Engineer: The target is the photosystem II reaction center Psb28 protein from Cyanidioschyzon merolae: MASIQFIQGVDEDIIPTVRLTRSRDGQTGTAVFRFVQPKLLQQQGEITGMYMIDEEGEIVTREVQAKFVNGQPQIIEALYVMKNAQAWERFMRFMNRYAEAKGLSFQRS

The starting antibody Fv, numbered sequentially along each chain, is: VH: QVQLVQSGAEVKKPGASVKVSCKAFGYSFDIFPVHWVRQAPGQGLEWVGWIFPIFDETKYAQKFQGRVTMTRDTSISTAYMELSRLRSDDTAVYYCARLVLGSRSDRFDVWGQGTMVTVSS VL: DIQMTQSPSSVSASVGDRVTIACRASQDISSRLNWYQQRPGKAPQLLIYAASTLQSGVPSRFSGSGSGTDFTLTINSLQPEDFATYYCQQATYSTSTFGGGTKLEIK

The two are predicted to dock like this:
């Protein structure tokens, strides 16, 4: 089953909002994940990145940062950059599986 | 349960337009492409085009380029296909189908029930 | 564009028979070949994807094989509900091509 982890072995149960971009030639893209008050903010553990896990294995991004509201960490944002068509296609398969398993909402303009 | 439900049958005169809707239930509509396929009476399946809802990205079979427009409304999880300047040989059942991405093949795992469009004078 | 050629265009067979349907792609499509069943008056339904993987709920009497350009669908021990039209399909993210179909009729 597709899942997202910030701490190895610990599924993040908060469902993110996702903003996707794609280049005009379809070869590159970005995904920005935004977790409001994620489970990891209440856990003890070292954050090593964001792991997107499914039956094909792991997709990892190290571009993870906390956002503060009134001086308290309330939001985690993660950026995943897809540098070629293979990475885009692999990521889209993960997103399909994750959306089927968990539901998913997307940011719209 | 995943389901696609299409609008009802249409009867049109040559030169008119038709707009068929395809409402999605039970899945995240934005991230799964929707393809349109038609079938004239007694004939095979013919691909018309597709839309990727999250980017409003479309591609049409060359035969339909300039006559077909595919749109969507993500707030109600609905895809649309509009075919203009209708001719008698556009008489067909029009299907929408959801594309599921796979590591070895992409495939249409869920189809709408079909919408009969009849073009007659 | 990739062209898909199915043969035969129709087959007459009896319940219990073994039927084989062929599909040929105009170029190498690896295993990106799907099979659909369409019963009269109904929408197509996915039977097999990736050349040989059965869709959930499809009876084991259906099987698919092939890669590259030549593919087959086999129905073992034909049942009354199997009398339908069968389509092969090559699909990508943004394109799709169907074979011309094979009508399987009761003898």
């Amino acid at each position: 089953m597709a899942s997202i982890q910030f701490i190895q072995g610990v599924d993040e149960d908060i469902i993110p909002t996702v903003r996707l971009t794609r280049s005009r030639d379809g070869q590159t893209g970005t995904a920005v994940f935004r977790f409001v008050q994620p489970k990891l903010l209440q856990q003890q553990g070292e954050i090593t990145g964001m792991y997107m896990i499914d039956e094909e294995g792991e997709i990892v991004t190290r571009e993870v940062q906390a956002k503060f509201v009134n001086g308290q960490p309330q939001i985690i944002e993660a950026l995943y950059v897809m540098k070629n068509a293979q990475a885009w296609e692999r990521f889209m398969r993960f997103m399909n599986r994750y959306a089927e398993a968990k539901g998913l909402s997307f940011q719209r303009s | 349960q995943v389901q696609l439900v299409q609008s009802g049958a249409e009867v049109k005169k040559p030169g008119a337009s038709v707009k068929v809707s395809c409402k999605a239930f039970g899945y995240s509509f934005d991230i799964f492409p929707v393809h349109w396929v038609r079938q004239a009476p007694g004939q095979g399946l013919e691909w018309v085009g597709w839309i990727f809802p999250i980017f409003d990205e479309t591609k049409y079979a060359q035969k339909f380029q300039g006559r077909v427009t595919m749109t969507r409304d993500t707030s109600i999880s609905t895809a649309y296909m509009e075919l203009s300047r209708l001719r008698s040989d556009d008489t067909a059942v029009y299907y929408c189908a959801r594309l599921v991405l796979g590591s070895r093949s992409d495939r249409f795992d869920v189809w709408g029930q079909g919408t009969m469009v009849t073009v007659s004078s | 564009d990739i062209q898909m050629t199915q043969s035969p265009s129709s087959v007459s067979a009896s319940v219990g028979d073994r039927v084989t349907i062929a599909c040929r792609a105009s170029q190498d499509i690896s295993s990106r070949l799907n099979w659909y069943q369409q019963r009269p008056g109904k929408a197509p339904q996915l039977l097999i994807y990736a050349a040989s993987t059965l869709q959930s709920g499809v009876p084991s009497r259906f099987s698919g094989s092939g890669s590259g350009t030549d593919f087959t669908l086999t129905i073992n021990s034909l049942q009354p509900e199997d009398f339908a039209t069968y389509y092969c399909q090559q699909a990508t993210y943004s394109t799709s091509t169907f074979g011309g179909g094979t009508k399987l009729e009761i003898k």

Analyst: All structures here, and all judgments of whether a change strengthens, weakens or preserves binding, are computed rather than measured.

Engineer: If VH I31→M were the only difference from the start, would binding remain the same?

Analyst: Yes, it is predicted to stay about the same. In CDR-H1, isoleucine lies against target M92, M95 and F106, and its backbone hydrogen-bonds to target N96. Methionine, also hydrophobic, keeps all this and reaches target A99 without clear benefit. Isoleucine stays.

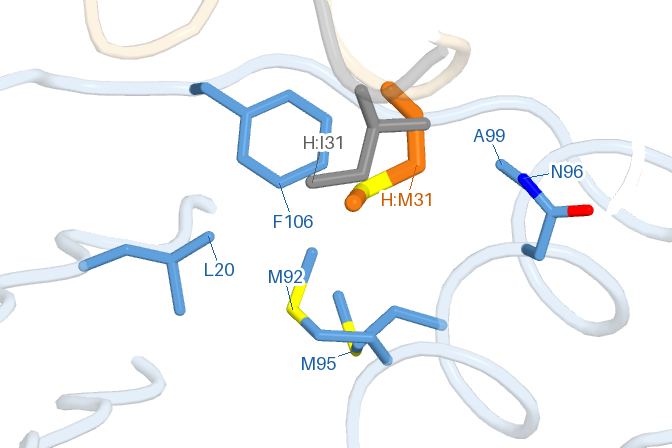
VH I31→M, with the old side chain gray, the new one orange, and target L20, M92, M95, N96, A99 and F106 blue. Throughout, dashed lines are the polar contacts of just the one model drawn; the text goes by what most predictions agree on, which may be fewer bonds.

Engineer: Is VH E57→D positive, negative or null for affinity?

Analyst: Null, the prediction suggests. Either acid at this CDR-H2 position forms a salt bridge with target R22, so the shorter reach seems sufficient. Glutamate stays.

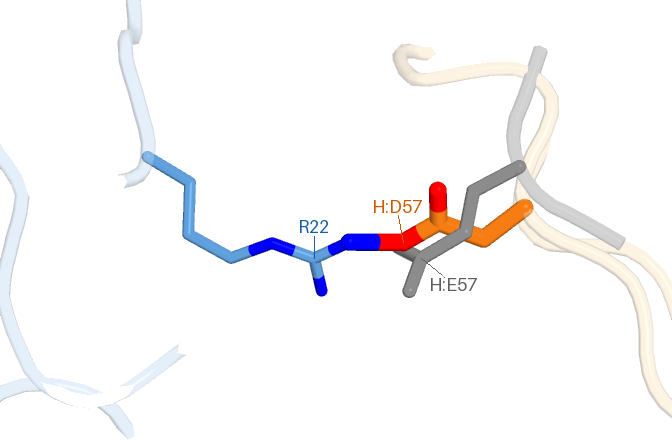
VH E57→D beside target R22.

Engineer: Weaker or stronger: the binder with VH V100→H?

Analyst: Weaker, as modelled. This CDR-H3 valine only grazes target N96. Histidine makes no steady contact, and neighboring VH L101 loses its backbone hydrogen bond to target N96, though that alone may not explain the decline. Valine stays.

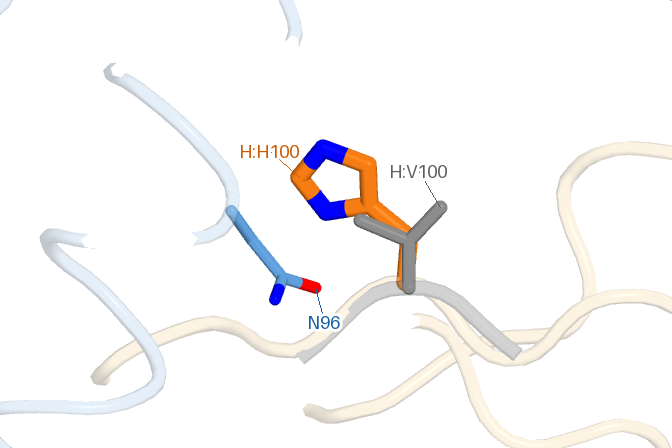
VH V100→H near target N96.

Engineer: Would binding remain the same with only VH I54→M?

Analyst: Yes, little difference is expected. Isoleucine in CDR-H2 touches target L20 and F106, while methionine keeps only F106. Framework VH T74 gains packing against target R108, and VH L101 again loses its bond to target N96, here at no evident cost. The change is set aside.

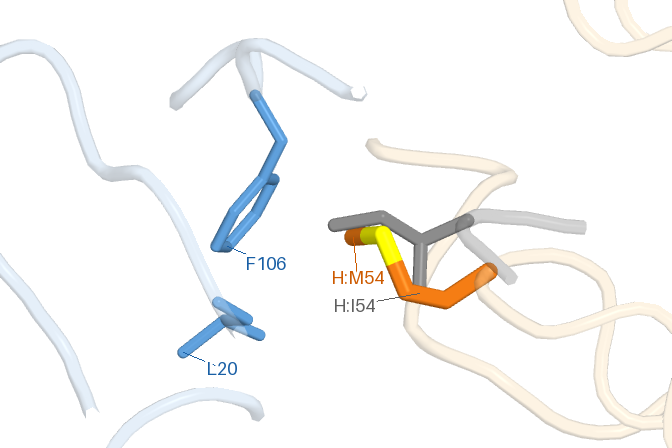
VH I54→M with target L20 and F106.

Engineer: How would you rate VH R98→H for affinity?

Analyst: Strongly negative, by prediction. This CDR-H3 arginine forms a salt bridge with target E100. Histidine is shorter and mostly uncharged, so it probably cannot sustain that pairing, and the candidate has no reliable binding position. Arginine stays.

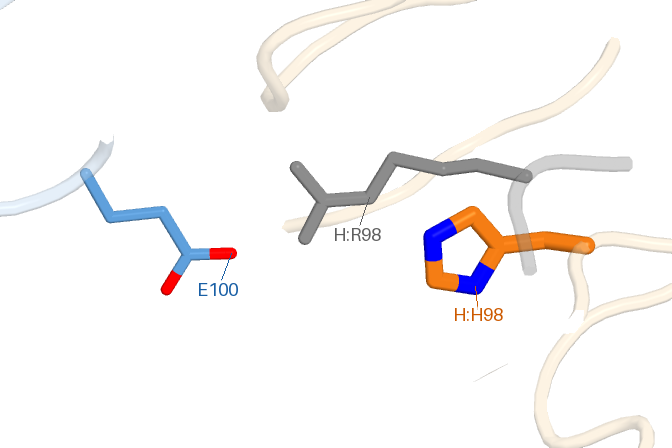
VH R98→H with target E100.

Engineer: Is the binder weaker or stronger with VH F32→I + F55→S?

Analyst: Much weaker in the model. VH F32 in CDR-H1 rests against target N96 and E100, and VH F55 in CDR-H2 covers target L20, T21, R22 and W88. With both rings gone, the antibody cannot be placed confidently. Lost packing is a plausible cause, but neither change can be singled out. Both are dropped.

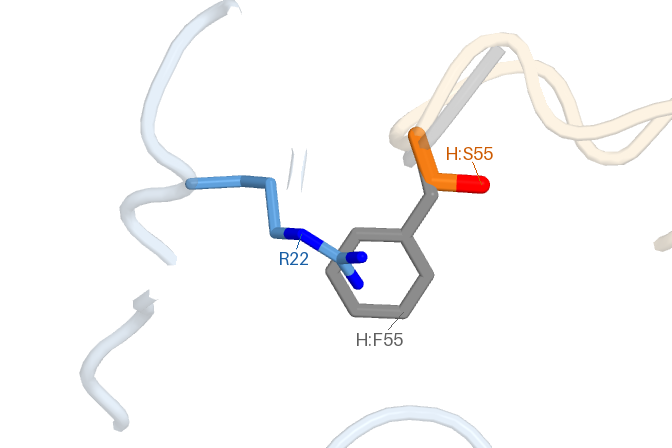
VH F55→S near target R22, with the old binder laid onto the new pose.

Engineer: If VH F55→E were the only difference, would binding hold?

Analyst: No, it is predicted to fall sharply, and the bound arrangement becomes uncertain. Although target R22 offers a positive charge, the ring also covered target L20 and W88, where burying a carboxylate is probably costly. The start remains the best design so far.

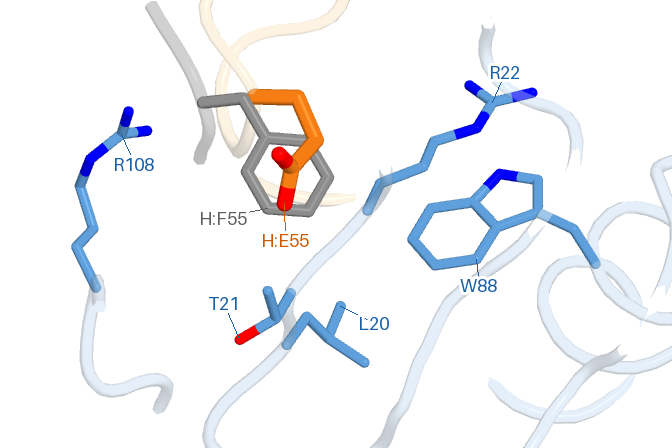
VH F55→E with target L20, T21, R22, W88 and R108.

Engineer: Positive, negative or null: VH F55→L?

Analyst: Slightly positive, as computed. Leucine gives up target T21 but retains L20, R22 and W88, while VL Y93 in CDR-L3 gains a hydrogen bond to target W88. The patch seems to need a hydrophobic side chain, though not necessarily a ring. This becomes the best design so far.

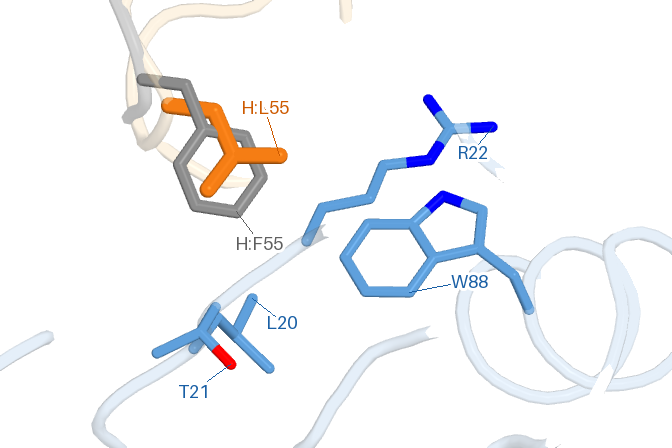
VH F55→L with target L20, T21, R22 and W88.

Engineer: Weaker or stronger with VH S28→W added?

Analyst: Weaker, by prediction. The CDR-H1 serine hydrogen-bonds to the backbone of target L104. Tryptophan spreads over target V18, M95, A99, S105 and F106 and bonds to the backbone at L104 and F106. Despite further new contacts nearby, VH D30, I31 and I54 all lose their packing against target F106. The bulky ring may displace its neighbors, and serine stays.

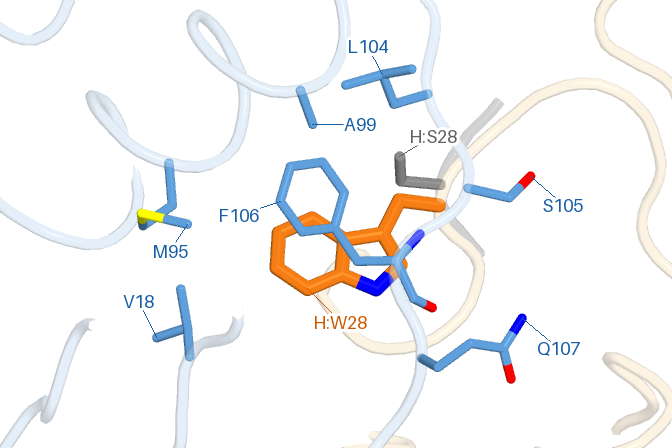
VH S28→W among target V18, M95, A99, L104, S105 and F106.

Engineer: Would VH F52→E + S103→G leave binding the same?

Analyst: No, a large decrease is expected, with no trustworthy pose. VH F52 in CDR-H2 had rested on target M92, and VH S103 in CDR-H3 on target E56 and R93. A charge beside methionine could be unfavorable, and glycine could loosen the loop, but their effects cannot be separated. Neither is kept.

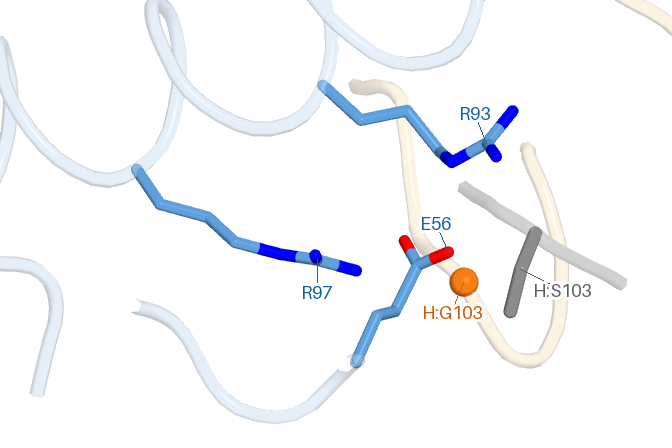
VH S103→G with target E56, R93 and R97.

Engineer: How does VH Y27→N + I31→F rate for affinity?

Analyst: Negative, in the model. In CDR-H1, asparagine hydrogen-bonds to target E100, which tyrosine only brushed, and phenylalanine adds target L20 to isoleucine's contacts. New backbone hydrogen bonds also appear, but VH D30 and I54 lose packing against target F106, as does VH F32 against target E100. Those losses may outweigh the gains, and the pair is dropped.

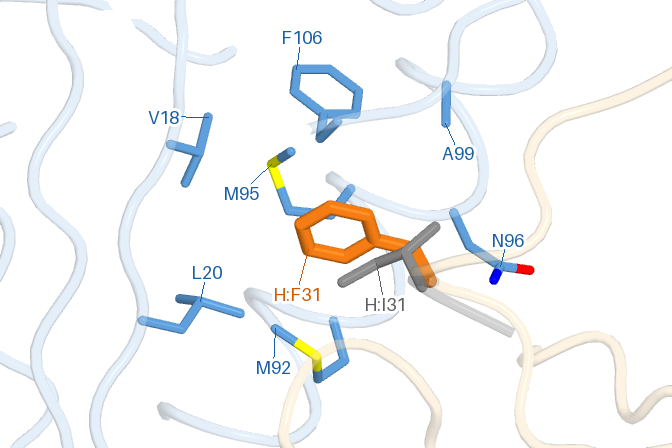
VH I31→F among target L20, M92, M95, N96 and F106.

Engineer: Weaker or stronger: the candidate with VH L99→M + V100→R?

Analyst: Neither, as predicted. Both original CDR-H3 residues skim target N96, as does the new methionine. Arginine forms a salt bridge with target E100, but VH T74 loses its hydrogen bond to target R108, and VH L101 and S103 leave target R93 and E56, respectively. The effects may cancel, and neither change is carried forward.

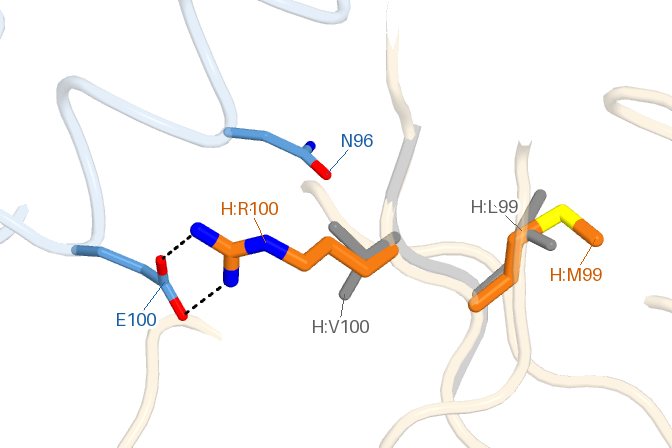
VH L99→M + V100→R with target N96 and E100.

Engineer: If VH S28→T + F52→L were the only differences from the best design so far, would binding remain the same?

Analyst: No, it is predicted to increase. Threonine sits against target L104 and F106, where serine bonded to the L104 backbone. Leucine preserves phenylalanine's contact with target M92, and VH E57 gains packing against target R22. Modest side chains may fit these nonpolar surfaces better, though neither change earns the credit alone. Both are carried forward.

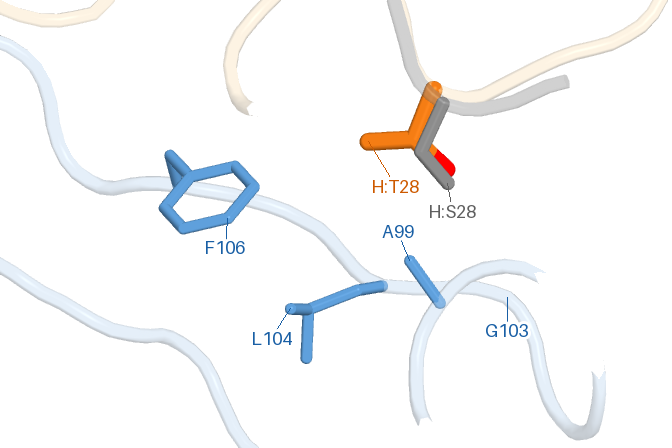
VH S28→T with target A99, G103, L104 and F106.

Engineer: Is VH D106→Y positive, negative or null?

Analyst: Positive, by prediction. The CDR-H3 aspartate had no stable partner on the target. Tyrosine hydrogen-bonds to target E89 and R93 and lies against R93, probably helped by its longer reach and hydroxyl. VL Y93 also settles against target W88 and E89, although VH T74 loses a backbone hydrogen bond to target R108. This is now the best design so far.

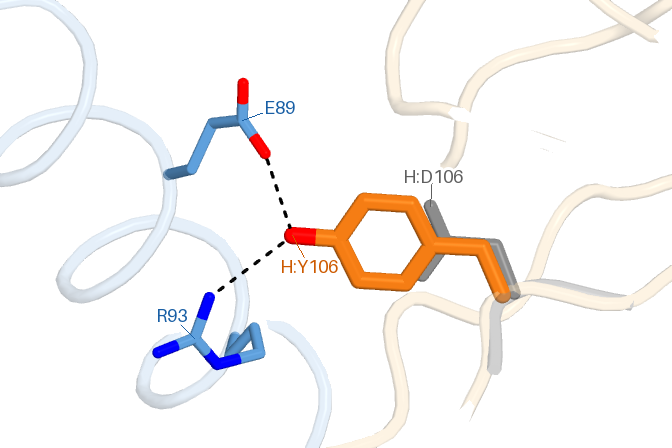
VH D106→Y with target E89 and R93.

Engineer: Weaker or stronger with VH D30→E?

Analyst: Neither, as computed. The CDR-H1 aspartate hardly reaches target R108, whereas the longer glutamate forms a salt bridge with it and touches target F106. The contacts do not explain why this brings no gain. Aspartate stays.

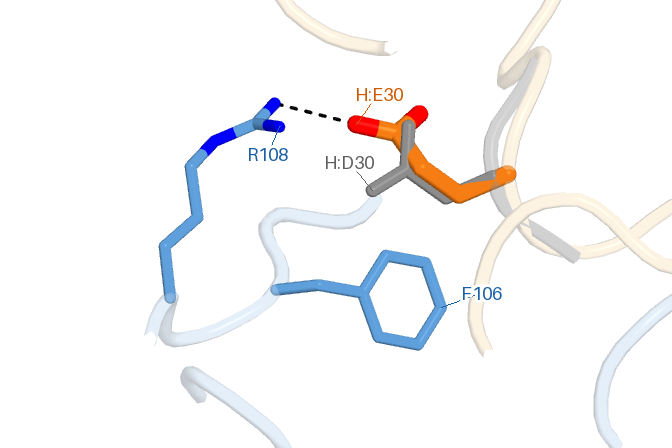
VH D30→E with target F106 and R108.

Engineer: Would binding remain the same with VH P33→N?

Analyst: Yes, it is expected to be similar. Neither residue at this CDR-H1 position steadily touches the target. VH I54 gains contact with target R108, but the like-charged VH R72 also comes near that arginine. VH L101 loses its backbone bond to target N96, and VH Y106 its packing against target R93. Proline stays.

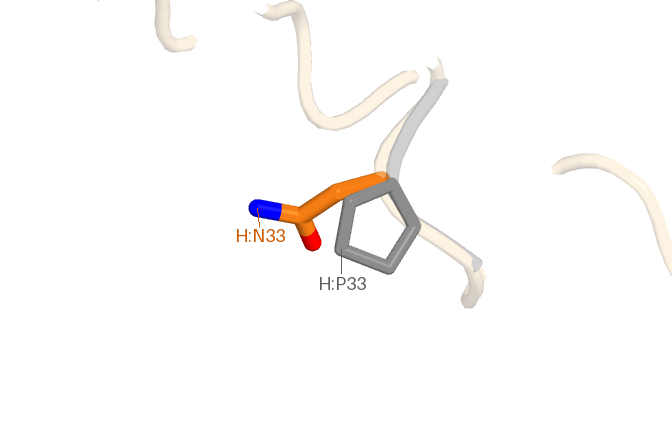
VH P33→N, with no target residue close enough to be drawn.

Engineer: Which design is best overall?

Analyst: The one with VH S28→T + F52→L + F55→L + D106→Y. It is predicted to bind far better than the start, with a confidently modelled interface: VH: QVQLVQSGAEVKKPGASVKVSCKAFGYTFDIFPVHWVRQAPGQGLEWVGWILPILDETKYAQKFQGRVTMTRDTSISTAYMELSRLRSDDTAVYYCARLVLGSRSYRFDVWGQGTMVTVSS VL: DIQMTQSPSSVSASVGDRVTIACRASQDISSRLNWYQQRPGKAPQLLIYAASTLQSGVPSRFSGSGSGTDFTLTINSLQPEDFATYYCQQATYSTSTFGGGTKLEIK

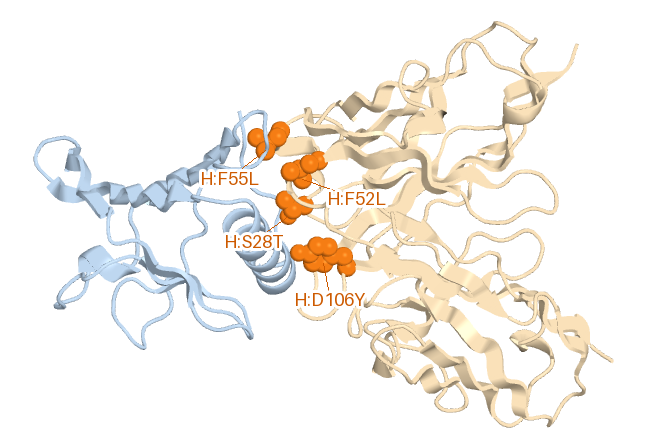
The whole final complex, with the target pale blue, the binder pale orange, and side chains that differ from the start as orange spheres.

Engineer: What does this target want from a binder?

Analyst: The predictions favor medium-sized hydrophobic side chains at the center: VH L52 and L101 on target M92, VH I31 on target M95 and A99, VH I54 on target L20, and VH L55 across target L20, R22 and W88. The ring of VH F32 covers target N96 and E100.

Around these, they favor an acid at VH 57 for target R22, arginine at VH 98 for target E100, and a small hydroxyl-bearing residue at VH 28 for the backbone of target L104. Tyrosines combine packing with hydrogen bonds, VH Y106 at target E89 and R93, and VL Y93 at target W88.

They disfavor glutamate at VH 55, histidine at VH 98 or 100, and tryptophan at VH 28. Extra contacts alone do not ensure better predicted binding, particularly when added bulk in CDR-H1 comes with lost packing around target F106.